Student: The target is the molybdopterin synthase sulfur carrier subunit from Halobacteriales: MTVQVEFSERLTERVGTSGAYVSVDDETTVAEVVESLAAEFGPERLSSDTTAIRESAVGSESLSARATVTPGDRLRLVSHT

The starting binder is an antibody Fv, numbered sequentially along each chain: VH: EVQLLESGGGLVQPGGSLRLSCAASGFNLSSSSISWVRQAPGKGLEWVSAISGPGGIAYYADSVKGRFTISRDNSKNTLYLQMNSLRAEDTAVYYCAKRGADSDYWGQGTLVTVSS VL: DIQMTQSPSSLSASVGDRVTITCRASQSFSNFVNWYQQKPGKAPKLLIYATDNLASGVPSRFSGSGSGTDFTLTISSLQPEDFATYYCQQEDYLFRWTFGQGTKVEIK

Structure prediction before any mutation:
């Protein structure tokens, strides 16, 4: 099972792709998703101001590092730097 | 139950080296990220280094880059901090710490004193 | 890099008082802030995580709030065991933590 991650335009430029899929289970945290992306693309590409946002039909929600994800979630990573 | 126990602190001269250990129980270091945080006497908390669980990626504060090395031995479930080229400003109590879901886990700390 | 600035550096209050400690982040992101309590000779203890969630085993007199750059820890009715130093902390997803400088609370 996976979550879909989309990168903001600024992160797309640094990472080199607009998105990725990350393997998860029902206990996987947002921090673990970001760790998987750092392992794949390099931790220097993910600045400390990176924010994870869960997108759904009802709106957008900023997620803390400790929040869990659900397989099938759509996440967007945003950075200002 | 998650427990962390630091050891290896002591008195060392400037320029010297010391290796700290953090024995972990109640979880596997290979699956969880863990940090070193220090506190100089009478001062606040300062993050020093971390190692990620799944990828084993090491991170360092600028103040210690090039001098300190974080590592782990998964067979012993033990985290290490190798401290080289020690300076007086490295004098502190060193804690290892782990993020939990709705709590954190900290060891009791081990004192490193860097003095002539 | 994000800097966390706490105020006040210290305060004195009486048992039963409402105490408020603030923390300001240097940048306005969708930041989450943790709060820690530390008593002399002890390791820090998590009080509040993700800005406004009470950590396990923490009394309900502690609460957190905030958004953007401004975050607050509140103790609704100060107790004698609340004598401690309090730290705010911004938590990077990759465990690159930033602590505020601390606020010492003295009970009189």
């Amino acid at each position: 099972m996976t979550v879909q991650v989309e990168f903001s335009e600024r992160l797309t430029e640094r990472v080199g792709t607009s998105g990725a899929y990350v393997s998860v289970d029902d206990e996987t945290t947002v921090a673990e998703v970001v760790e998987s992306l750092a392992a794949e693309f390099g931790p220097e590409r993910l600045s400390s101001d990176t924010t994870a946002i869960r997108e759904s039909a009802v709106g957008s929600e900023s997620l803390s590092a400790r929040a869990t994800v659900t397989p099938g979630d759509r996440l967007r990573l945003v950075s200002h730097t | 139950e998650v427990q962390l126990l630091e050891s290896g602190g002591g008195l060392v001269q400037p320029g010297g080296s010391l290796r700290l250990s953090c024995a972990a129980s109640g979880f596997n270091l290979s699956s969880s990220s863990i940090s070193w945080v220090r506190q100089a006497p009478g001062k606040g908390l300062e993050w020093v280094s971390a190692i990620s669980g799944p990828g084993g990626i090491a991170y360092y504060a600028d103040s210690v880059k090039g001098r300190f090395t974080i590592s782990r031995d998964n067979s012993k479930n033990t985290l290490y901090l190798q401290m080289n080229s020690l300076r007086a400003e490295d004098t502190a109590v060193y804690y290892c710490a782990k993020r939990g879901a709705d709590s954190d886990y900290w060891g009791q700390g081990t004192l490193v004193t860097v003095s002539s | 890099d994000i800097q966390m600035t706490q105020s006040p550096s210290s305060l004195s209050a009486s048992v039963g008082d409402r105490v408020t400690i603030t923390c300001r982040a240097s940048q306005s992101f969708s930041n989450f802030v943790n709060w820690y309590q530390q008593k002399p000779g002890k390791a820090p203890k998590l009080l509040i995580y993700a800005t406004d969630n009470l950590a396990s085993g923490v009394p309900s007199r502690f609460s957190g709030s905030g958004s953007g750059t401004d975050f607050t820890l509140t103790i609704s009715s100060l107790q004698p065991e609340d004598f401690a130093t309090y730290y705010c902390q911004q938590e990077d997803y990759l465990f690159r933590w930033t602590f505020g400088q601390g606020t010492k609370v003295e009970i009189k």

How does it sit?

Tutor: Every structure and outcome here is a computational prediction, with no measurement behind it. VL Tyr93 lies among target Val30, Val34, Thr51, Ala52, Ser64 and Ala65, while VL Phe32 covers the target loop from Ser62 to Ser64. Target Arg66 forms salt bridges with VH Asp104 and VL Glu91 and rests against VH Arg99. Along the target's helical surface, VH Ser33 hydrogen-bonds to Glu35, and VH Ile57 meets Ala38, Ala39 and Pro43. Each step starts from the parent, the best design so far.

Student: What's the effect of VH Ala101 to Trp with VL Phe29 to Asn?

Tutor: Negative, by prediction. The tryptophan reaches target Glu27 and Thr68, but the smaller asparagine only grazes target Asp49 and His80. Losing the ring that lay against them may outweigh the gain.

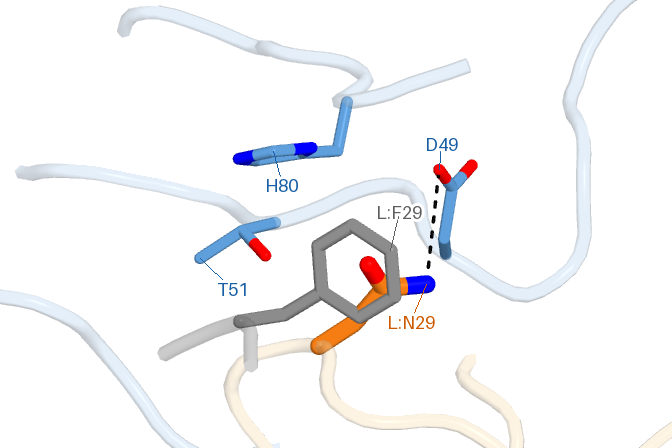
VL Phe29 to Asn, with the old side chain gray, the new one orange, and target Asp49, Thr51 and His80 blue. Each close-up shows one of several predicted models, with close polar atoms joined by dashes; some don't hold up in repeat predictions, and the text doesn't count them.

Student: Would VL Phe29 to Tyr make the binder better?

Tutor: Probably, yes, and this becomes the parent. The ring still lies against target Asp49 and His80. Elsewhere, VH Pro54 gains target Ser36, and VL Ser30 loses its hydrogen bond to target Ser62. A hydroxyl may suit these polar neighbours, but no new bond explains the improvement.

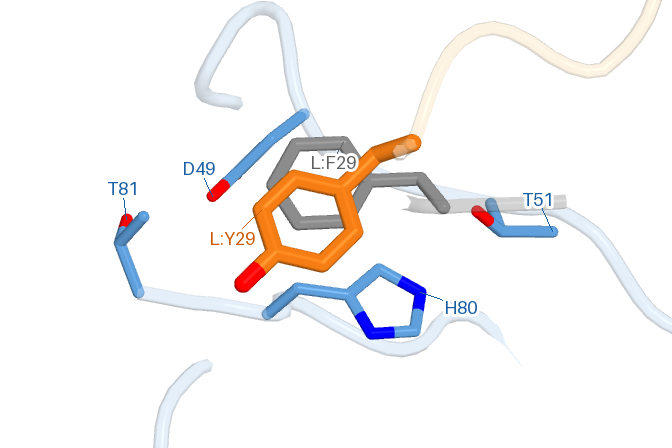
VL Phe29 to Tyr, beside target Asp49 and His80.

Student: Does VH Arg99 to Val with VL Asp92 to Trp weaken the interaction?

Tutor: Yes, it is predicted to weaken greatly. Valine still touches target Arg66, but tryptophan finds no lasting partner where aspartate brushed target Ala65. VL Glu91 also slips off that alanine, and VL Leu94 off target Val34. Either substitution could be responsible.

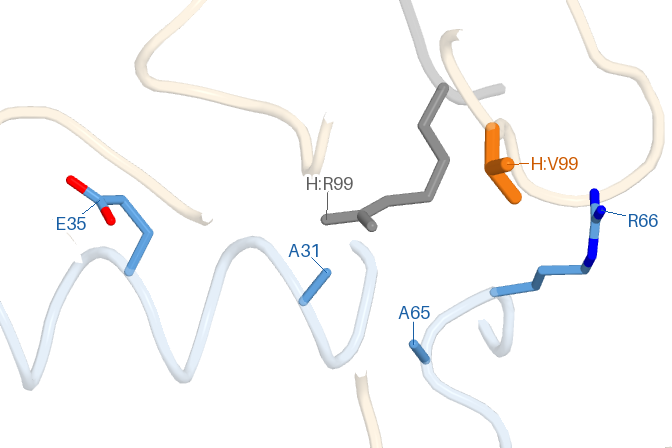
VH Arg99 to Val, near target Glu35, Ala65 and Arg66.

Student: What does VL Tyr29 to His with VL Asp92 to Ser do to binding?

Tutor: The computed effect is strongly negative. Histidine keeps target His80 but loses Asp49, while serine gains a hydrogen bond to the backbone of target Ser48. Both pairs replacing VL Asp92 fare badly, so it may support its own loop, though neither isolates it.

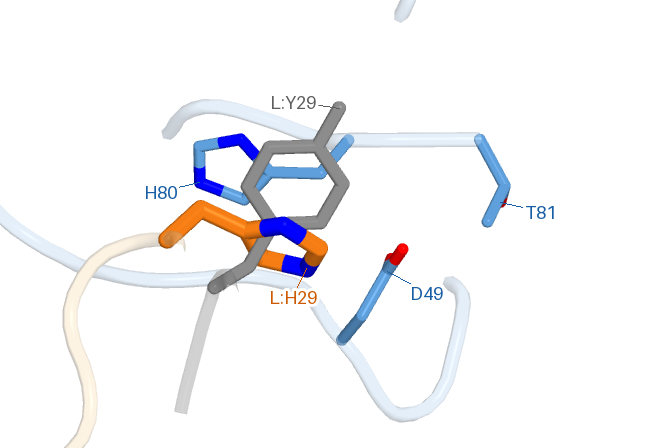
VL Tyr29 to His, beside target Asp49 and His80.

Student: Would VH Arg99 to Glu alone improve the binder?

Tutor: Probably not; it looks far worse. The arginine lay against target Arg66, and an opposite charge might seem attractive there, yet the complex can no longer be placed reliably. Perhaps another acid is too much, with VH Asp104 and VL Glu91 already engaging that residue.

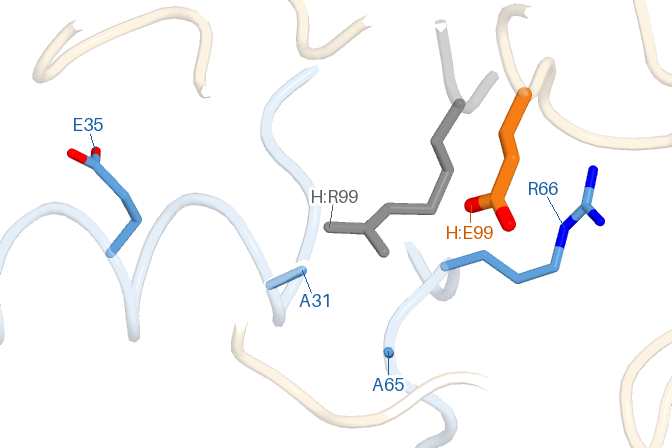
VH Arg99 to Glu, with target Glu35, Ala65 and Arg66.

Student: Does VH Ile57 to Asp loosen the binder's hold?

Tutor: Yes, modelled binding weakens. Isoleucine covers target Ala39 and Pro43, whereas aspartate hardly reaches the alanine. This nonpolar patch presumably offers a charged group nothing in return for shedding water.

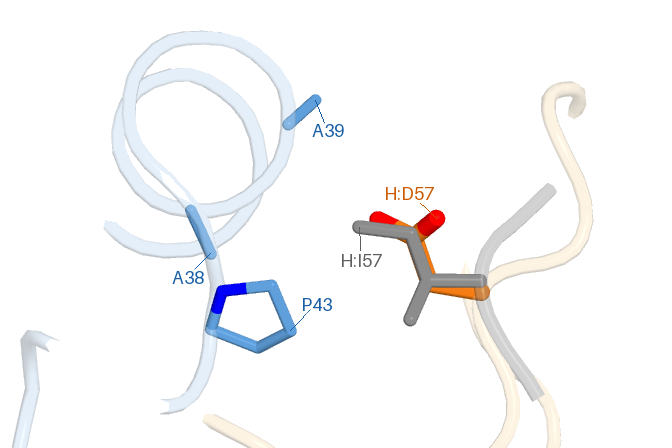
VH Ile57 to Asp, facing target Ala38, Ala39 and Pro43.

Student: What's the effect of VL Tyr29 to Phe with VL Trp97 to Leu?

Tutor: Neutral, as predicted, so the parent stays. Phenylalanine keeps target Asp49 and His80, and neither residue at VL 97 steadily touches the target. The tyrosine's earlier advantage may depend on context, or the leucine may offset its loss.

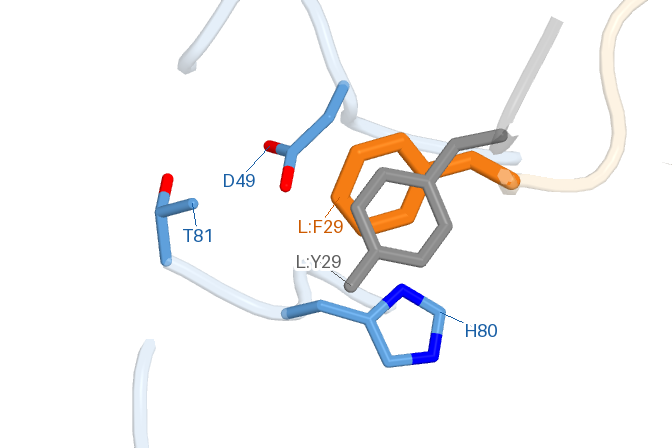
VL Tyr29 to Phe, beside target Asp49 and His80.

Student: Would VL Phe32 to Thr with VL Tyr93 to Ile help?

Tutor: Probably not; it looks worse. Threonine keeps target Ser64 but gives up Ser62 and Leu63. Isoleucine picks up target Thr50 but loses Val30, Ala52 and the tyrosine's hydrogen bonds to the backbone. Shorter, branched side chains seem to cover these surfaces less well than rings, though their separate effects are unknown.

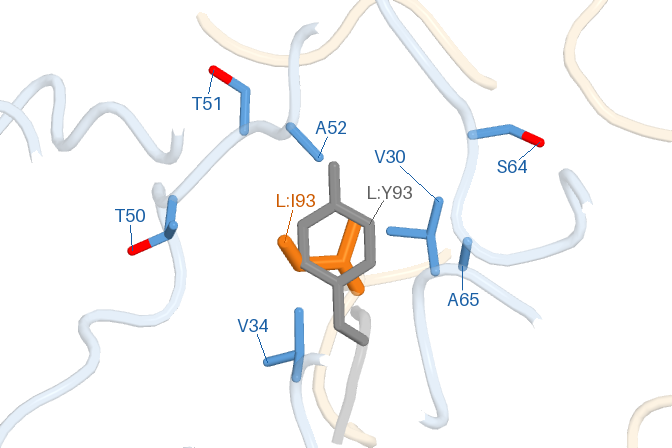
VL Tyr93 to Ile, among target Val30, Val34, Thr50 and Ala52.

Student: Does VL Phe32 to His weaken the interaction?

Tutor: Yes, that is the prediction. Histidine hydrogen-bonds to the backbone of target Leu63, but of the stretch from Ser62 to Ser64 it rests only against Ser64. Broad nonpolar coverage appears to be worth more than the new bond.

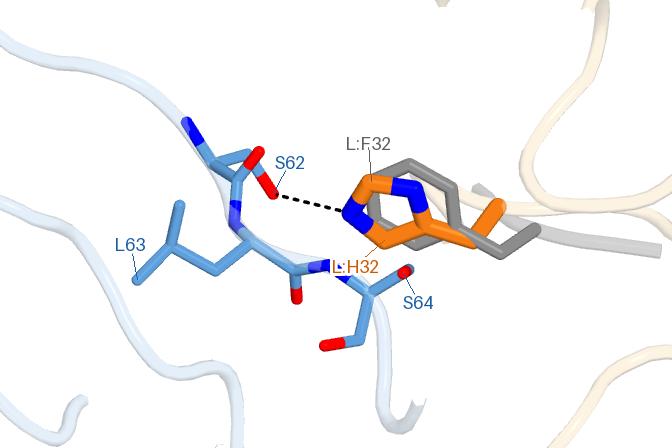
VL Phe32 to His, over target Ser62, Leu63 and Ser64.

Student: What's the effect of VH Leu29 to Val with VH Pro54 to Val?

Tutor: Positive, by prediction, and both carry forward in the new parent. VH Val54 keeps the proline's contacts with target Glu35 and Ser36, adds Glu32, and makes a backbone hydrogen bond to Glu35. Proline lacks the amide hydrogen to donate such a bond. VH Ser52 also meets target Glu35, and VL Arg96 bonds to the backbone of target Leu46. VH 29 stays off the interface, so VH 54 is the likelier cause, though it isn't tested alone.

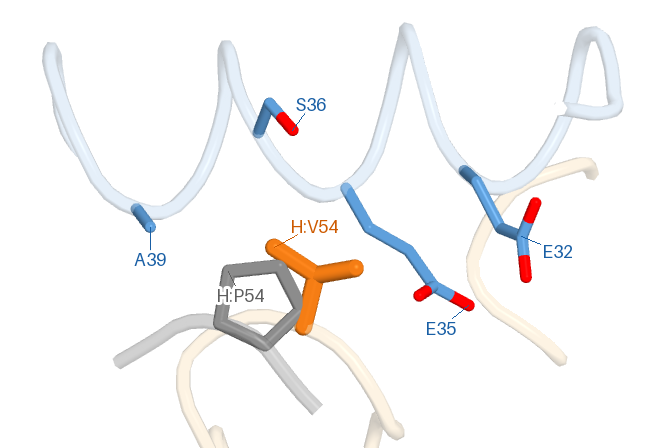
VH Pro54 to Val, against target Glu32, Glu35 and Ser36.

Student: Would VH Gly55 to Ile with VL Ser30 to Asn make it better?

Tutor: Probably not; it looks worse. Where glycine only skimmed target Ala39, isoleucine contacts it and Glu35, bonding to the glutamate through its backbone. But VH Ser33 and VH Val54 lose their bonds to that glutamate, and VL 30 loses its backbone bond to target Thr51. The new contacts seem not to repay those losses.

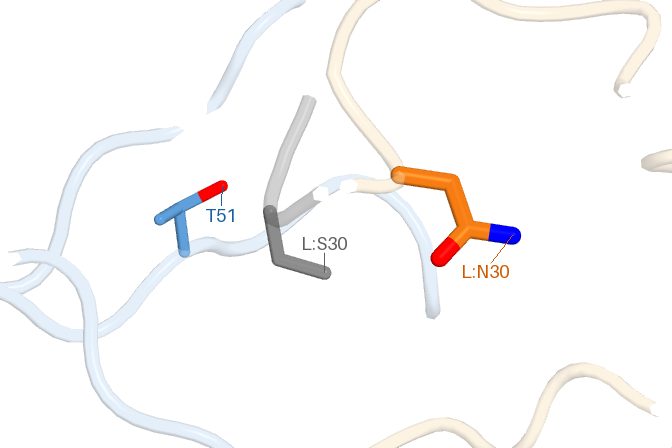
VL Ser30 to Asn, near target Thr51.

Student: Does VL Ser28 to Gln weaken binding?

Tutor: No, predicted binding is essentially unaffected, and the parent stays. Both side chains merely brush target His80, so there is probably little to gain or lose.

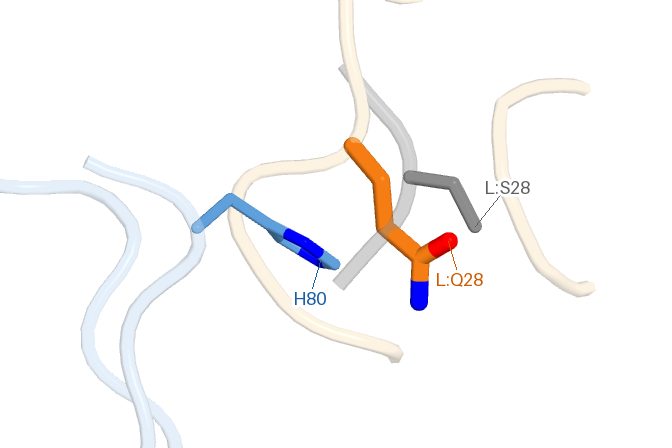
VL Ser28 to Gln, near target His80.

Student: How does VL Ser30 to Trp with VL Asn34 to His affect binding?

Tutor: Negatively, in the prediction. Tryptophan trades the backbone bond to target Thr51 for contact with Ser48 and Asp49. Histidine hydrogen-bonds to target Arg66, which asparagine scarcely reached. Meanwhile VH Val54 and VL Leu94 lose packing against target Glu35, suggesting that the added bulk shifts the fit along the helix.

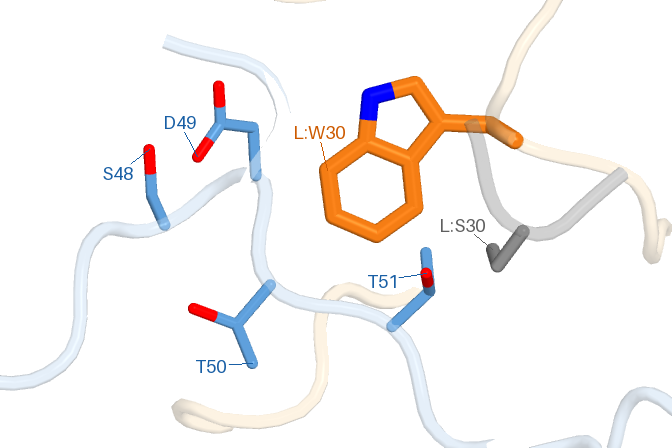
VL Ser30 to Trp, beside target Ser48, Asp49 and Thr51.

Student: Would VH Ile57 to Asn with VL Phe95 to Leu be an improvement?

Tutor: Probably not; it looks worse. Leucine preserves the contact with target Glu35, but asparagine keeps only target Pro43, leaving Ala38 and Ala39. VH Val54 also loses its hold on target Glu35. As with aspartate, a polar residue at VH 57 may be the trouble.

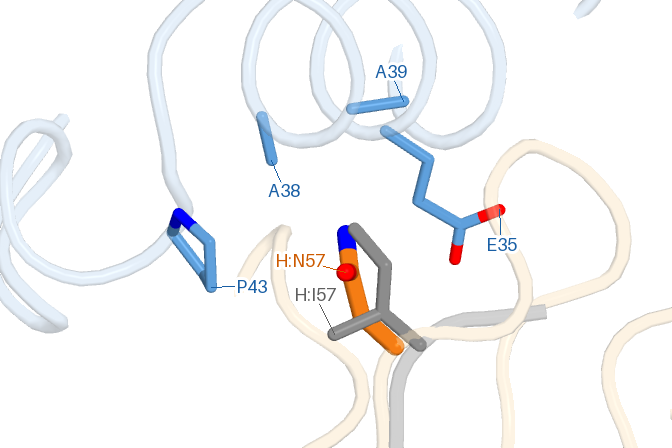
VH Ile57 to Asn, facing target Ala38, Ala39 and Pro43.

Student: Does VL Phe32 to Pro weaken the interaction?

Tutor: Yes, it is expected to. Contact with target Ser62 through Ser64 disappears at this position, and a new bond from VL Asn31 to target Thr51 apparently cannot compensate. Proline lacks the phenyl ring's reach and may also reshape the binder's loop.

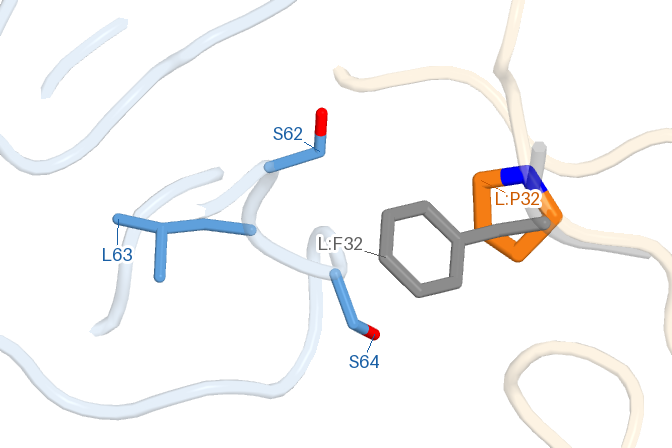
VL Phe32 to Pro, with target Ser62, Leu63 and Ser64.

Student: What's the effect of VL Tyr93 to Phe?

Tutor: Neutral, as computed, so the parent keeps tyrosine. Removing the hydroxyl costs the hydrogen bonds to the backbone of target Ala52 and Leu63, yet the ring keeps all its packing partners. The ring therefore seems to do most of the work.

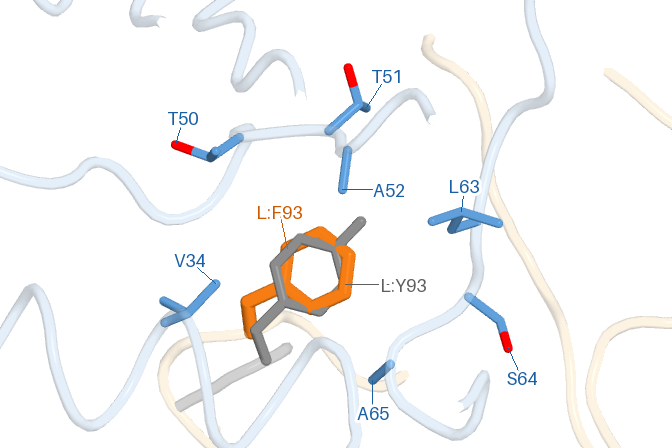
VL Tyr93 to Phe, among target Val34, Ala52, Leu63 and Ala65.

Student: Would VH Ser33 to Asn with VL Leu94 to Phe make a better binder?

Tutor: Probably not; it looks worse. Asparagine loses serine's hydrogen bond to target Glu35. Phenylalanine keeps target Val34 but leaves Glu35 and Ala38 for the loop from Leu46 to Ser48, where VL Arg96 loses its bond. Both larger residues may fit the helix less well.

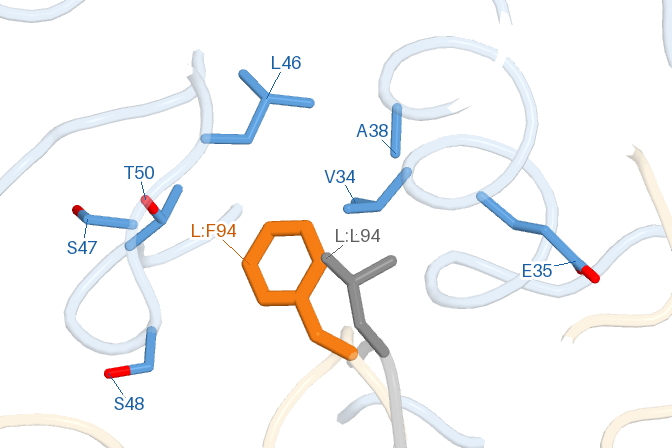
VL Leu94 to Phe, among target Val34, Ala38, Leu46 and Ser48.

Student: Does VL Ser30 to Asp weaken binding?

Tutor: No, the modelled interaction is about the same, and the parent stays. Aspartate leans on target Thr51 in place of the backbone hydrogen bond, apparently an even trade.

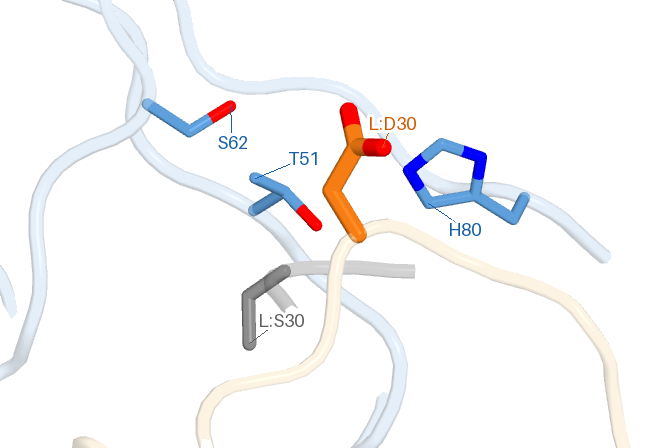
VL Ser30 to Asp, near target Thr51, Ser62 and His80.

Student: Which design comes out best overall?

Tutor: The one carrying VL Phe29 to Tyr, VH Leu29 to Val and VH Pro54 to Val. It is predicted to bind better than the start, with a confidently modelled interface: VH: EVQLLESGGGLVQPGGSLRLSCAASGFNVSSSSISWVRQAPGKGLEWVSAISGVGGIAYYADSVKGRFTISRDNSKNTLYLQMNSLRAEDTAVYYCAKRGADSDYWGQGTLVTVSS VL: DIQMTQSPSSLSASVGDRVTITCRASQSYSNFVNWYQQKPGKAPKLLIYATDNLASGVPSRFSGSGSGTDFTLTISSLQPEDFATYYCQQEDYLFRWTFGQGTKVEIK

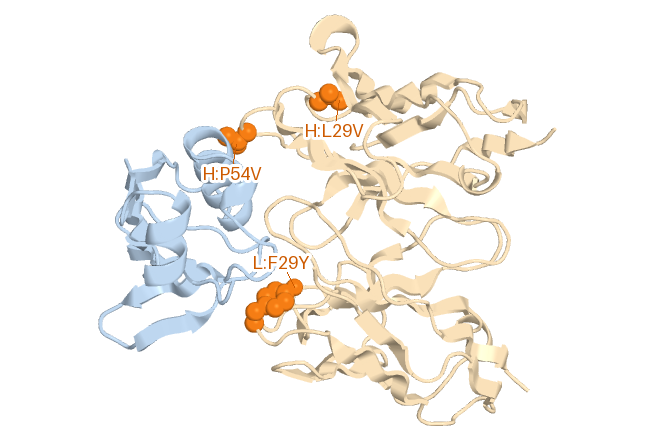
The final complex, with the target pale blue, the binder pale orange, and side chains that differ from the start as orange spheres.

Student: So what does this target want from a binder?

Tutor: The predictions favor aromatic rings on the light chain: Tyr or Phe at VL 93 among target Val30, Val34 and Ala52, Phe at VL 32 over target Ser62 to Ser64, and preferably Tyr at VL 29 beside target Asp49. On the helical surface, they favor nonpolar VH Ile57 and, less certainly, VL Leu94, with small VH Ser33 and the backbone of VH Val54 bonding to target Glu35. Around target Arg66, they favor keeping VH Arg99 alongside the salt bridges from VH Asp104 and VL Glu91, which are never varied.

They argue against an acid at VH 99, polar residues at VH 57, His or Pro at VL 32 and, tentatively, replacing VL Asp92. They also discourage adding bulk or a hydrogen bond at the expense of existing packing.